Scientist: What stands out on this target, a bacterial protein of the HIT family, is an exposed lysine. The starting nanobody meets it with an acid, but also places a lysine of its own nearby. These are the two chains.
Target, HIT family protein: MSNCVFCNISEESIINEYKHFFIIRDSSPVTSLHSLVIPKRHIVSYFECNKNEYEEIPLVLHTQKTELKLTDNSITGFNIGMNIGEDAGQTIFHFHIHIIPRRKGDIDNPRGGIRGVIPDKQKY
Starting binder, a nanobody: QVQLVESGGALVQPGGSLRLSCAASGFTVSDYGMRWYRQAPGKEREWVAGMISDIDYTSYEDSVKGRFTISRDDARNTVYLQMNSLKPEDTAVYYCNVYVGGRYWGQGTQVTVSS

The two are predicted to dock like this:
């Protein structure tokens, strides 16, 4: 997939590397240190992972949480998620997981979190 | 200041063994993921092995799995790469790598496997 931006990640953009995944910062961050977990293999969604990729994801997420908190001790929470399919807002069809660090007071009313993918449904 | 210094590279015969060292300063190796890369002449630098810091989990590029072992000595703040059953295709400059607020490399150590 030579024209896929995630198949052609520059070495200087890679902040961490695992057996099956790269880590980069999002170029349009939601919060400071917003990171992407990107498989080395070109697959479109989480559901196309092989067994070894599936098994590494929890390890990658745990490690990235730890390293982010060491980098910025003001981080007090995370939103972690993925967009699968155009109707869920996927725009790059190379699978990636968003890790979005959250901090006290970064918005006025964070209740509901991920429910805000439908803005009128965030509050409850 | 973050610094990584590799050592232990040598000329060895096929089937031989070497242990590479990566002495770290400016951070604690047990707090961060540590990685080994290698770069053969005329090729891109490639990931070889990694160690996940807060669980005792290691992973390896397929061509070295079963032959190479990454480990660490927290008292010496040092990461190792034990390389067994060396092959000519393992000939490369070997680098250790860490991300600590930025991506850092050592200066590399040359491993040459030749008959």
């Amino acid at each position: 997939m030579s024209n896929c931006v995630f198949c052609n990640i520059s070495e200087e953009s890679i902040i961490n590397e695992y057996k099956h995944f790269f880590i980069i910062r999002d170029s349009s961050p939601v919060t400071s240190l917003h990171s992407l977990v990107i498989p080395k293999r070109h697959i479109v969604s989480y559901f196309e992972c092989n067994k070894n990729e599936y098994e590494e994801i929890p390890l990658v997420l745990h490690t990235q949480k730890t390293e982010l908190k060491l980098t910025d001790n003001s981080i007090t929470g995370f939103n972690i998620g993925m967009n699968i399919g155009e109707d869920a807002g996927q725009t790059i069809f190379h699978f990636h997981i968003h890790i979005i660090p959250r901090r006290k007071g970064d918005i006025d009313n964070p209740r509901g979190g991920i429910r805000g993918v439908i803005p009128d449904k965030q509050k409850y | 200041q973050v610094q990584l210094v590799e050592s232990g590279g040598a000329l060895v015969q096929p089937g031989g063994s070497l242990r590479l060292s990566c002495a770290a300063s400016g951070f604690t190796v047990s707090d961060y993921g540590m990685r080994w890369y290698r770069q053969a002449p005329g090729k891109e630098r490639e990931w070889v092995a990694g160690m996940i810091s807060d669980i005792d989990y290691t992973s390896y590029e397929d061509s070295v799995k079963g032959r190479f072992t990454i480990s660490r000595d927290d008292a010496r703040n040092t990461v190792y790469l034990q390389m067994n059953s060396l092959k000519p295709e393992d000939t490369a400059v070997y680098y250790c790598n860490v991300y600590v607020g930025g991506r850092y490399w050592g200066q590399g150590t040359q491993v040459t496997v030749s008959s």

Colleague: That is the target's Lys19, counting straight along each chain, as we do for the nanobody too. The binder's Asp62 forms a salt bridge with it, while the binder's Lys65 is the unhelpful like charge. Beside it runs a strand with Ile15, Asn16 and Glu17, and next to that are helical residues, among them Leu59, Thr66, Glu67 and Leu70. The binder's Arg35 and Tyr37 reach the strand, CDR2 covers Leu59 and Thr66, and CDR1 sits over Glu67 and Leu70. Arg103, in CDR3, reaches Glu11 and Ile14. Keep in mind that these structures and outcomes all come from computation, not measurement, and any of them may be mistaken.

Scientist: Start with CDR1. Tyr32 lies against the target's Glu67 and Leu70. What does Tyr32Trp do?

Colleague: The mutant is a better predicted binder than the starting design, so it becomes the reference. Trp32 rests on the same two residues, Glu67 and Leu70, as the tyrosine did. A larger aromatic surface over Leu70 may be what helps. It comes despite some losses elsewhere, including the hydrogen bond from the binder's Tyr99 to the target's Arg25.

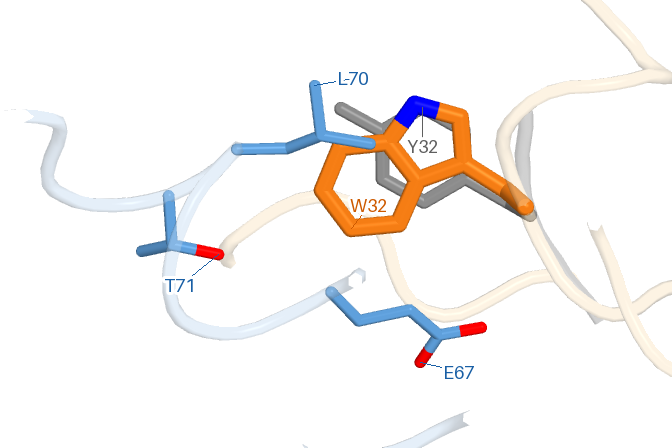
Close-up of Tyr32Trp, with the old side chain in gray, the new one in orange and the target's Glu67, Leu70 and Thr71 in blue. The close-ups each come from a single predicted structure, whose polar contacts are dashed; a bond that most other predictions lack is treated as absent in the text.

Scientist: Next is Arg35, also in CDR1, which faces the target's strand. What about Arg35Asn?

Colleague: This one is computed to be unfavorable, and the reference stays. Arg35 hydrogen-bonds to the target's Asn16 and lies along Glu17. Asn35 has only a faint contact with Glu17 and no bond to Asn16. The likely reason is that asparagine is shorter and carries no positive charge to offer the acidic Glu17. The binder's Arg103 also loses its salt bridge with Glu11, though it gains contact with Ile14.

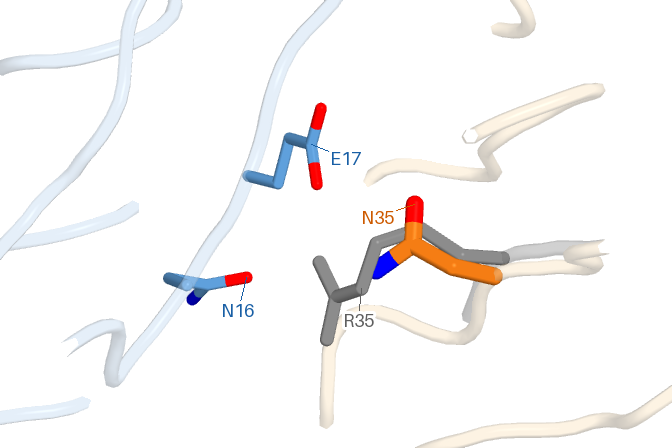
Close-up of Arg35Asn with the target's Asn16 and Glu17.

Scientist: Now a pair: Asp54Ser in CDR2 plus Tyr99Trp in CDR3. Asp54 faces the target's helical residues and Tyr99 faces its strand.

Colleague: Together they make a poorer predicted binder, so nothing is carried forward. Asp54 hydrogen-bonds to the target's His62 and Thr66, and Ser54 keeps no lasting contact at all. Tyr99 touches Ile14, Ile15 and Asn16, whereas Trp99 touches Ile15 and Arg25. The loss of the Asp54 bonds may matter, but the pair can't tell us which mutation does the harm.

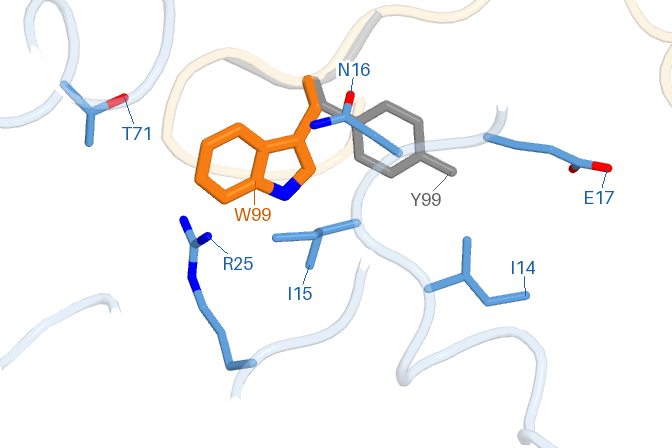
Close-up of Tyr99Trp with the target's Ile14, Ile15, Asn16, Glu17, Arg25 and Thr71.

Scientist: Another pair, Asp31Asn plus Ser53Ala. Asp31 is in CDR1, against the target's Leu70, and Ser53 is in CDR2 without a steady partner.

Colleague: The change is computed to be neutral, and the reference remains as it was. Asn31 still lies against Leu70, and position 53 has no steady contact before or after. Since Leu70 is nonpolar, it probably has little use for the charge on Asp31, so removing that charge costs little.

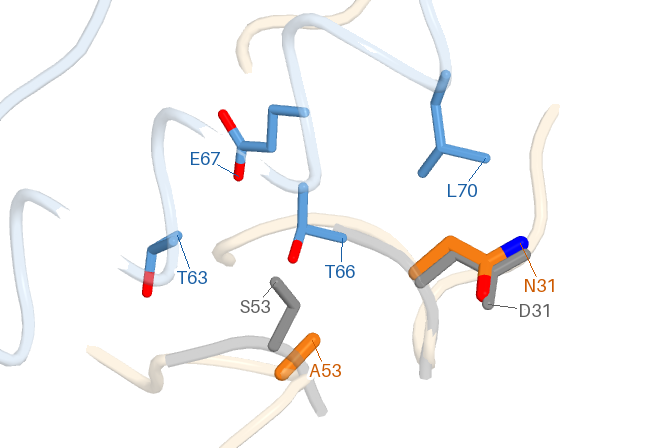
Close-up of Asp31Asn plus Ser53Ala with the target's Thr63, Thr66, Glu67 and Leu70.

Scientist: Turn to Arg103 in CDR3, which meets the target's Glu11. What does Arg103Ile do?

Colleague: It is computed to be strongly unfavorable, and the reference holds. Arg103 has a salt bridge with Glu11 and a hydrogen bond to that residue's backbone. Isoleucine can form neither through its side chain, which probably explains much of the drop. The model gives no reliable placement for this mutant, so its new contacts can't be read.

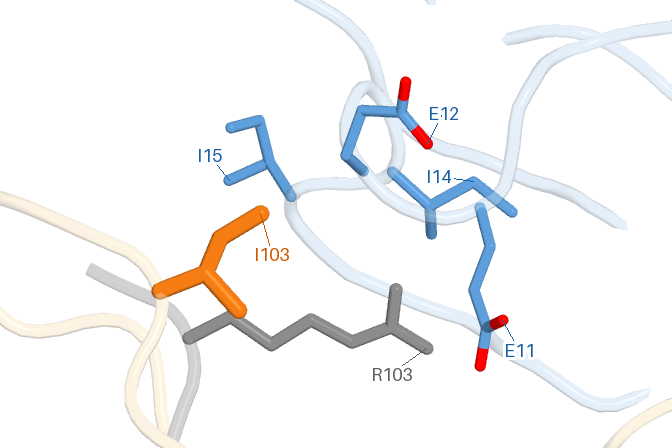
Close-up of Arg103Ile with the target's Glu11, Glu12, Ile14 and Ile15.

Scientist: Two CDR1 mutations at once, then: Trp32Arg plus Arg35Tyr.

Colleague: A much poorer predicted binder results, and the reference is kept. It gives up Trp32's contact with the target's Glu67 and Leu70, and Arg35's with Asn16 and Glu17. The mutant's pose is too uncertain to show what replaces them. One plausible reason is the loss of positive charge beside Glu17, but the two mutations can't be separated here.

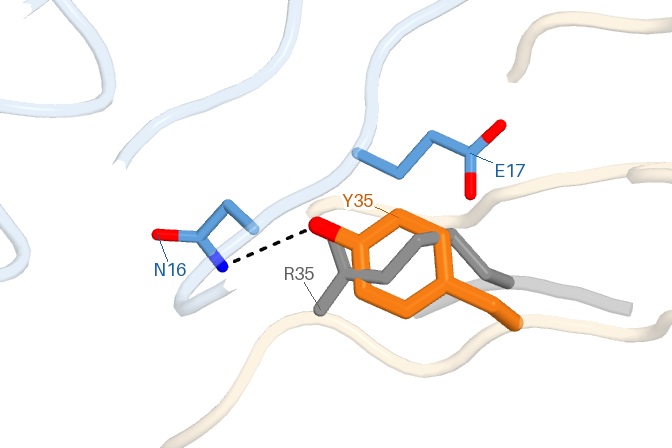
Close-up of Arg35Tyr with the target's Asn16 and Glu17.

Scientist: Ser59 sits at the end of CDR2, against the target's Lys19. How does Ser59Leu fare?

Colleague: Badly: it is computed to be far less favorable than the reference, which stays. Ser59 rests on Lys19, while Leu59 has only slight contact with Lys19 and Glu56. A bulky, nonpolar side chain is perhaps a poor match for two charged residues.

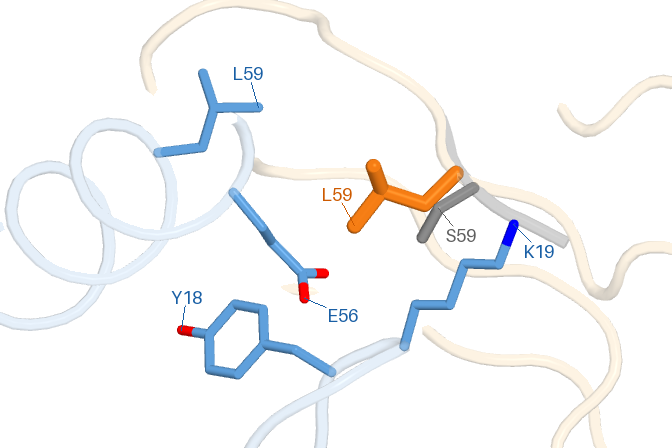
Close-up of Ser59Leu with the target's Tyr18, Lys19, Glu56 and Leu59.

Scientist: What about Trp32Asn in CDR1 plus Arg103Tyr in CDR3?

Colleague: The double mutant is a far poorer predicted binder, and the reference doesn't move. At stake are Trp32's contacts with the target's Glu67 and Leu70, and Arg103's salt bridge and backbone hydrogen bond with Glu11. No dependable pose shows what the new side chains do. Tyrosine lacks arginine's positive charge, which may count against it near Glu11, but Trp32Asn could be just as much to blame.

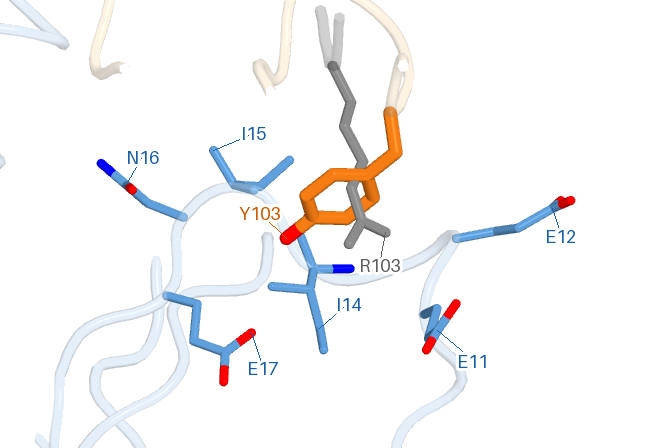
Close-up of Arg103Tyr with the target's Glu11, Glu12, Ile14, Ile15, Asn16 and Glu17.

Scientist: Ile52, in the middle of CDR2, covers the target's Leu59 and Thr63. What does the small change Ile52Leu do?

Colleague: It is computed to be favorable, and the mutant becomes the reference. Leu52 keeps Leu59 and trades Thr63 for Tyr18. Swapping a polar neighbor for an aromatic one may suit a nonpolar side chain. In the same model Arg103 loses its salt bridge with Glu11, yet the overall prediction still improves.

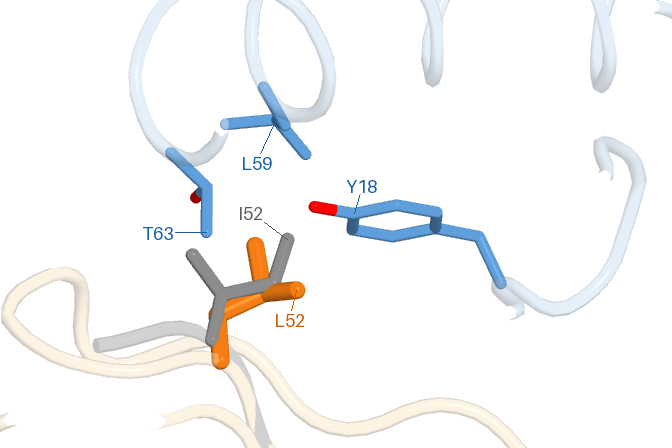
Close-up of Ile52Leu with the target's Tyr18, Leu59 and Thr63.

Scientist: With Leu52 in place, what does Ser59Gly do?

Colleague: The prediction falls a long way, so the reference is unchanged. Ser59 touches the target's Lys19, and Gly59, with no side chain, touches nothing steadily. Arg35 also loses its contact with Glu17. Two shifts go the other way, as Leu52 gains Thr63 and the binder's Lys65 no longer crowds Lys19, but they don't make up for it. Losing one small contact seems a thin explanation for so large a drop.

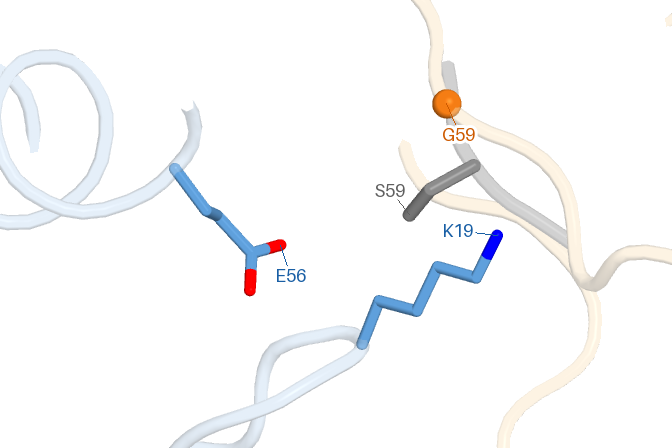
Close-up of Ser59Gly with the target's Lys19 and Glu56.

Scientist: And Arg103Leu, where the arginine now holds the target's Glu11 without the salt bridge?

Colleague: Leucine gives a much poorer predicted binder, and the reference stays. Arg103 still hydrogen-bonds to Glu11's backbone and lies against that residue. A nonpolar leucine can't make that bond, which is the probable cost. Its own position is not modelled with any confidence.

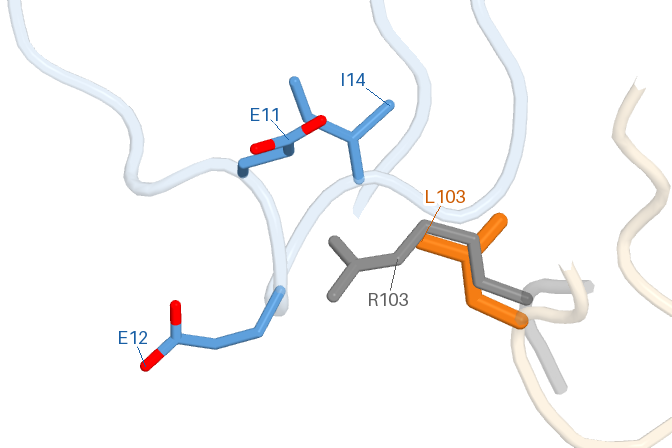
Close-up of Arg103Leu with the target's Glu11, Glu12 and Ile14.

Scientist: Consider Leu52Lys in CDR2 plus Arg103Tyr in CDR3.

Colleague: Computed to be highly unfavorable, this pair leaves the reference in place. Leu52 had covered the target's Tyr18 and Leu59, and Arg103 had held Glu11. The mutant's contacts can't be trusted. A charged lysine is an unlikely partner for Leu59, and tyrosine again lacks the positive charge, but the blame can't be divided between them.

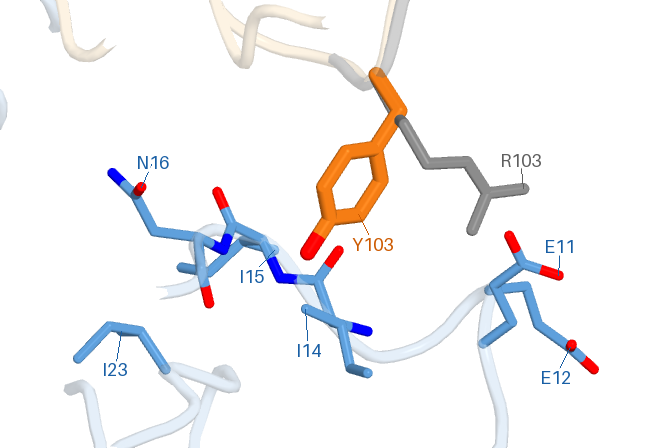
Close-up of Arg103Tyr, the mutant laid onto the earlier design's pose, with the target's Glu11, Glu12, Ile14, Ile15, Asn16 and Ile23.

Scientist: Tyr99Trp came up earlier beside another mutation. What does it do alone?

Colleague: Alone, it is a far poorer predicted binder, and it isn't carried forward. Tyr99 rests on the target's Ile15, and Trp99 rests on both Ile14 and Ile15. By contacts alone that looks like a gain, so they don't explain the result.

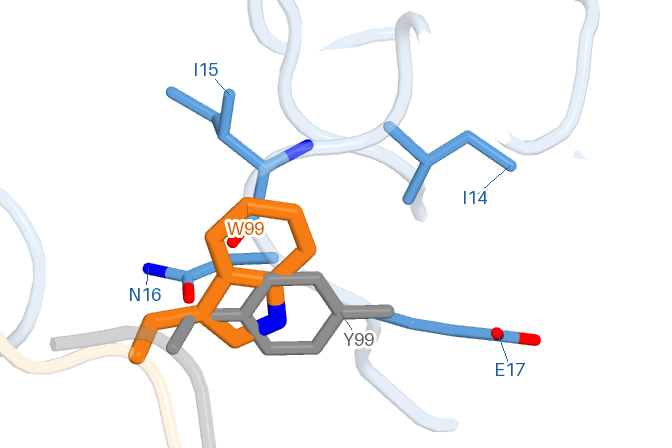
Close-up of Tyr99Trp with the target's Ile14, Ile15, Asn16 and Glu17.

Scientist: Two CDR2 mutations now, Asp54Ser plus Tyr57Phe. Asp54 lies on the target's Thr66, and Tyr57 on its Leu59.

Colleague: The pair is computed to be unfavorable, and the reference is retained. Ser54 loses Thr66 and finds no steady replacement, while Phe57 stays on Leu59 just as the tyrosine did. Arg35 even gains contact with Asn16. The visible loss is at position 54, perhaps because serine is smaller, but Tyr57Phe isn't cleared, since it is never tried by itself.

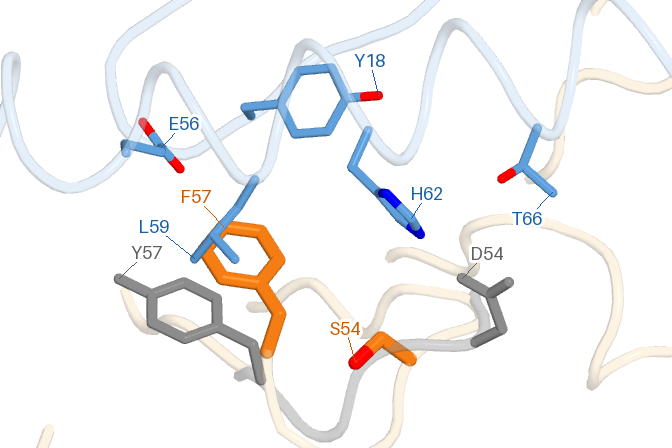
Close-up of Asp54Ser plus Tyr57Phe with the target's Tyr18, Glu56, Leu59, His62 and Thr66.

Scientist: What of a small polar side chain at 103, Arg103Ser?

Colleague: It makes a much poorer predicted binder, so Arg103 remains in the reference. The arginine's hydrogen bond to Glu11's backbone and its contact with that residue both vanish, and Ser103 has no steady contact. Serine is polar, but it is short and uncharged, so polarity alone doesn't seem to be enough here.

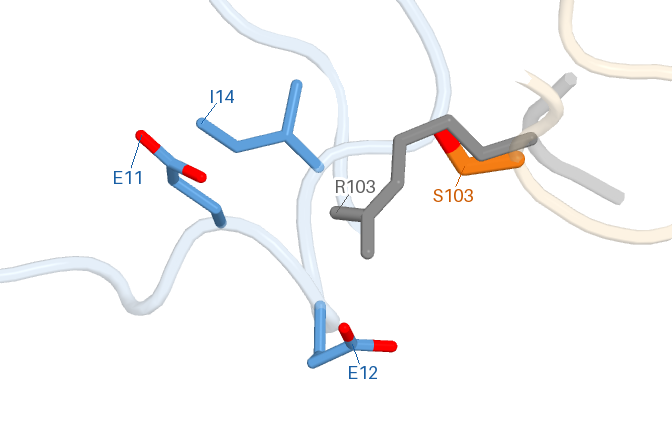
Close-up of Arg103Ser with the target's Glu11, Glu12 and Ile14.

Scientist: Back to CDR1 for Arg35His, which keeps a ring nitrogen in play near the target's Asn16.

Colleague: This mutation is computed to be very unfavorable, and the reference stands. His35 does keep the hydrogen bond to Asn16, but it loses Arg35's contact with Glu17. Histidine is shorter and usually carries little positive charge, so it probably serves the acidic Glu17 less well. Leu52 also drops its contact with Leu59.

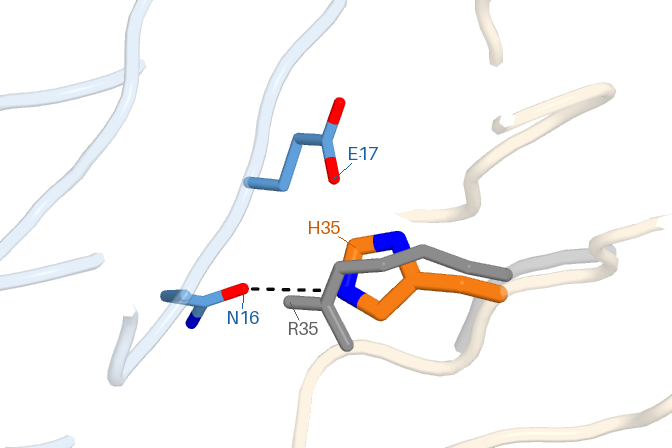
Close-up of Arg35His with the target's Asn16 and Glu17.

Scientist: Then Gly33Ser in CDR1 plus Asp54Val in CDR2. Gly33 hydrogen-bonds through its backbone to the target's Glu67, and Asp54 lies on Thr66.

Colleague: Together they give a better predicted binder, which becomes the reference. Ser33 keeps the backbone bond to Glu67 and adds one from its side chain, a natural match between a hydroxyl and an acid. Val54 stays on Thr66. Arg35 swaps its hydrogen bond with Asn16 for packing against it, and Ser59 loses its contact with Lys19. The added bond may drive the gain, but neither mutation is tested alone.

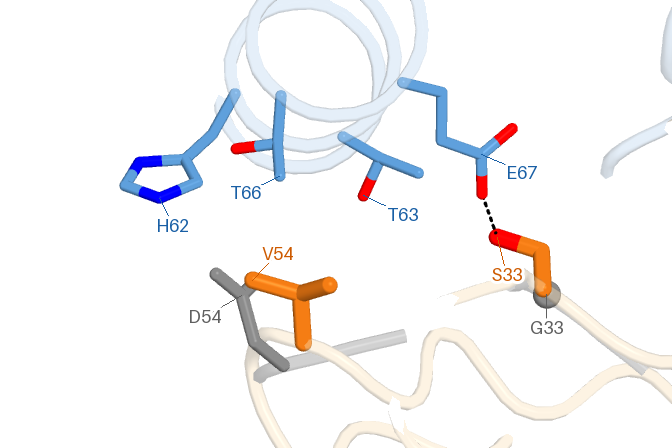
Close-up of Asp54Val plus Gly33Ser with the target's His62, Thr63, Thr66 and Glu67.

Scientist: Since Asp31 faces the target's nonpolar Leu70, what does Asp31Leu do?

Colleague: It is computed to be about equal to the reference, which therefore stays. Leu31 meets Leu70 more weakly than Asp31 does, although both leucines are nonpolar. Arg35 also loses its packing on Asn16 and its hydrogen bond to Glu17's backbone. Why these losses don't lower the prediction isn't clear from the contacts.

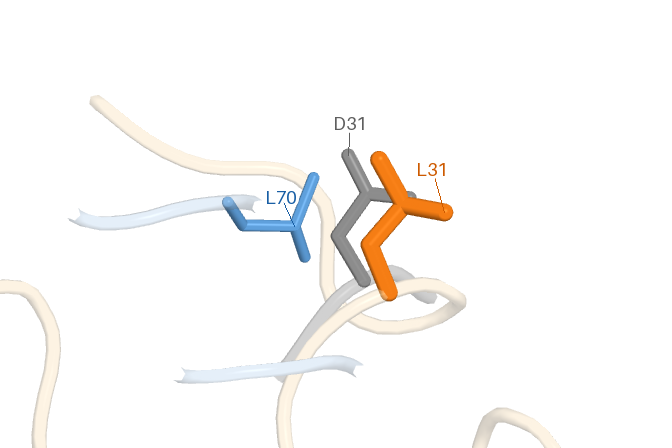
Close-up of Asp31Leu with the target's Leu70.

Scientist: So which design finishes on top, and how far is it from the start?

Colleague: The best is the reference carrying Tyr32Trp, Ile52Leu, Gly33Ser and Asp54Val. It is a far better predicted binder than the starting design, and its interface is modelled with confidence.
Best design: QVQLVESGGALVQPGGSLRLSCAASGFTVSDWSMRWYRQAPGKEREWVAGMLSVIDYTSYEDSVKGRFTISRDDARNTVYLQMNSLKPEDTAVYYCNVYVGGRYWGQGTQVTVSS

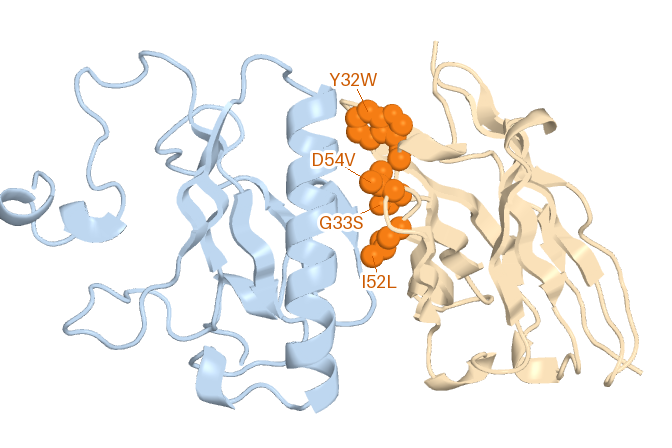
The whole final complex, with the target in pale blue, the binder in pale orange and the side chains that differ from the start as orange spheres.

Scientist: What, then, does this target want from a binder?

Colleague: The predictions favor keeping arginine at two positions. At 103, every replacement tried is much poorer, and the arginine's steadiest role is its hydrogen bond to Glu11's backbone; the salt bridge comes and goes. At 35, the arginine serves Asn16 and Glu17, and neither asparagine nor histidine replaces it.

Over the helical residues, they favor a broad aromatic at 32, on Glu67 and Leu70, and leucine rather than isoleucine at 52, near Tyr18. Serine at 33 can bond to Glu67, and valine at 54 keeps Thr66, though those two are only supported as a pair. Serine at 54 does poorly both times, each time with a second mutation beside it.

Ser59 and Tyr99 are best left alone. Leucine and glycine both fail at 59, yet the best design lacks that serine's contact with Lys19, so the contact can't be the whole story. Tryptophan at 99 does poorly despite good contacts. Position 31 is tolerant. Around Lys19, Asp62 supplies the fitting opposite charge, and Lys65 remains a like charge close by that no mutation here tests.

What to avoid, on these predictions, is giving up the arginines that face Glu11 and Glu17, or assuming that more contact always means a better binder.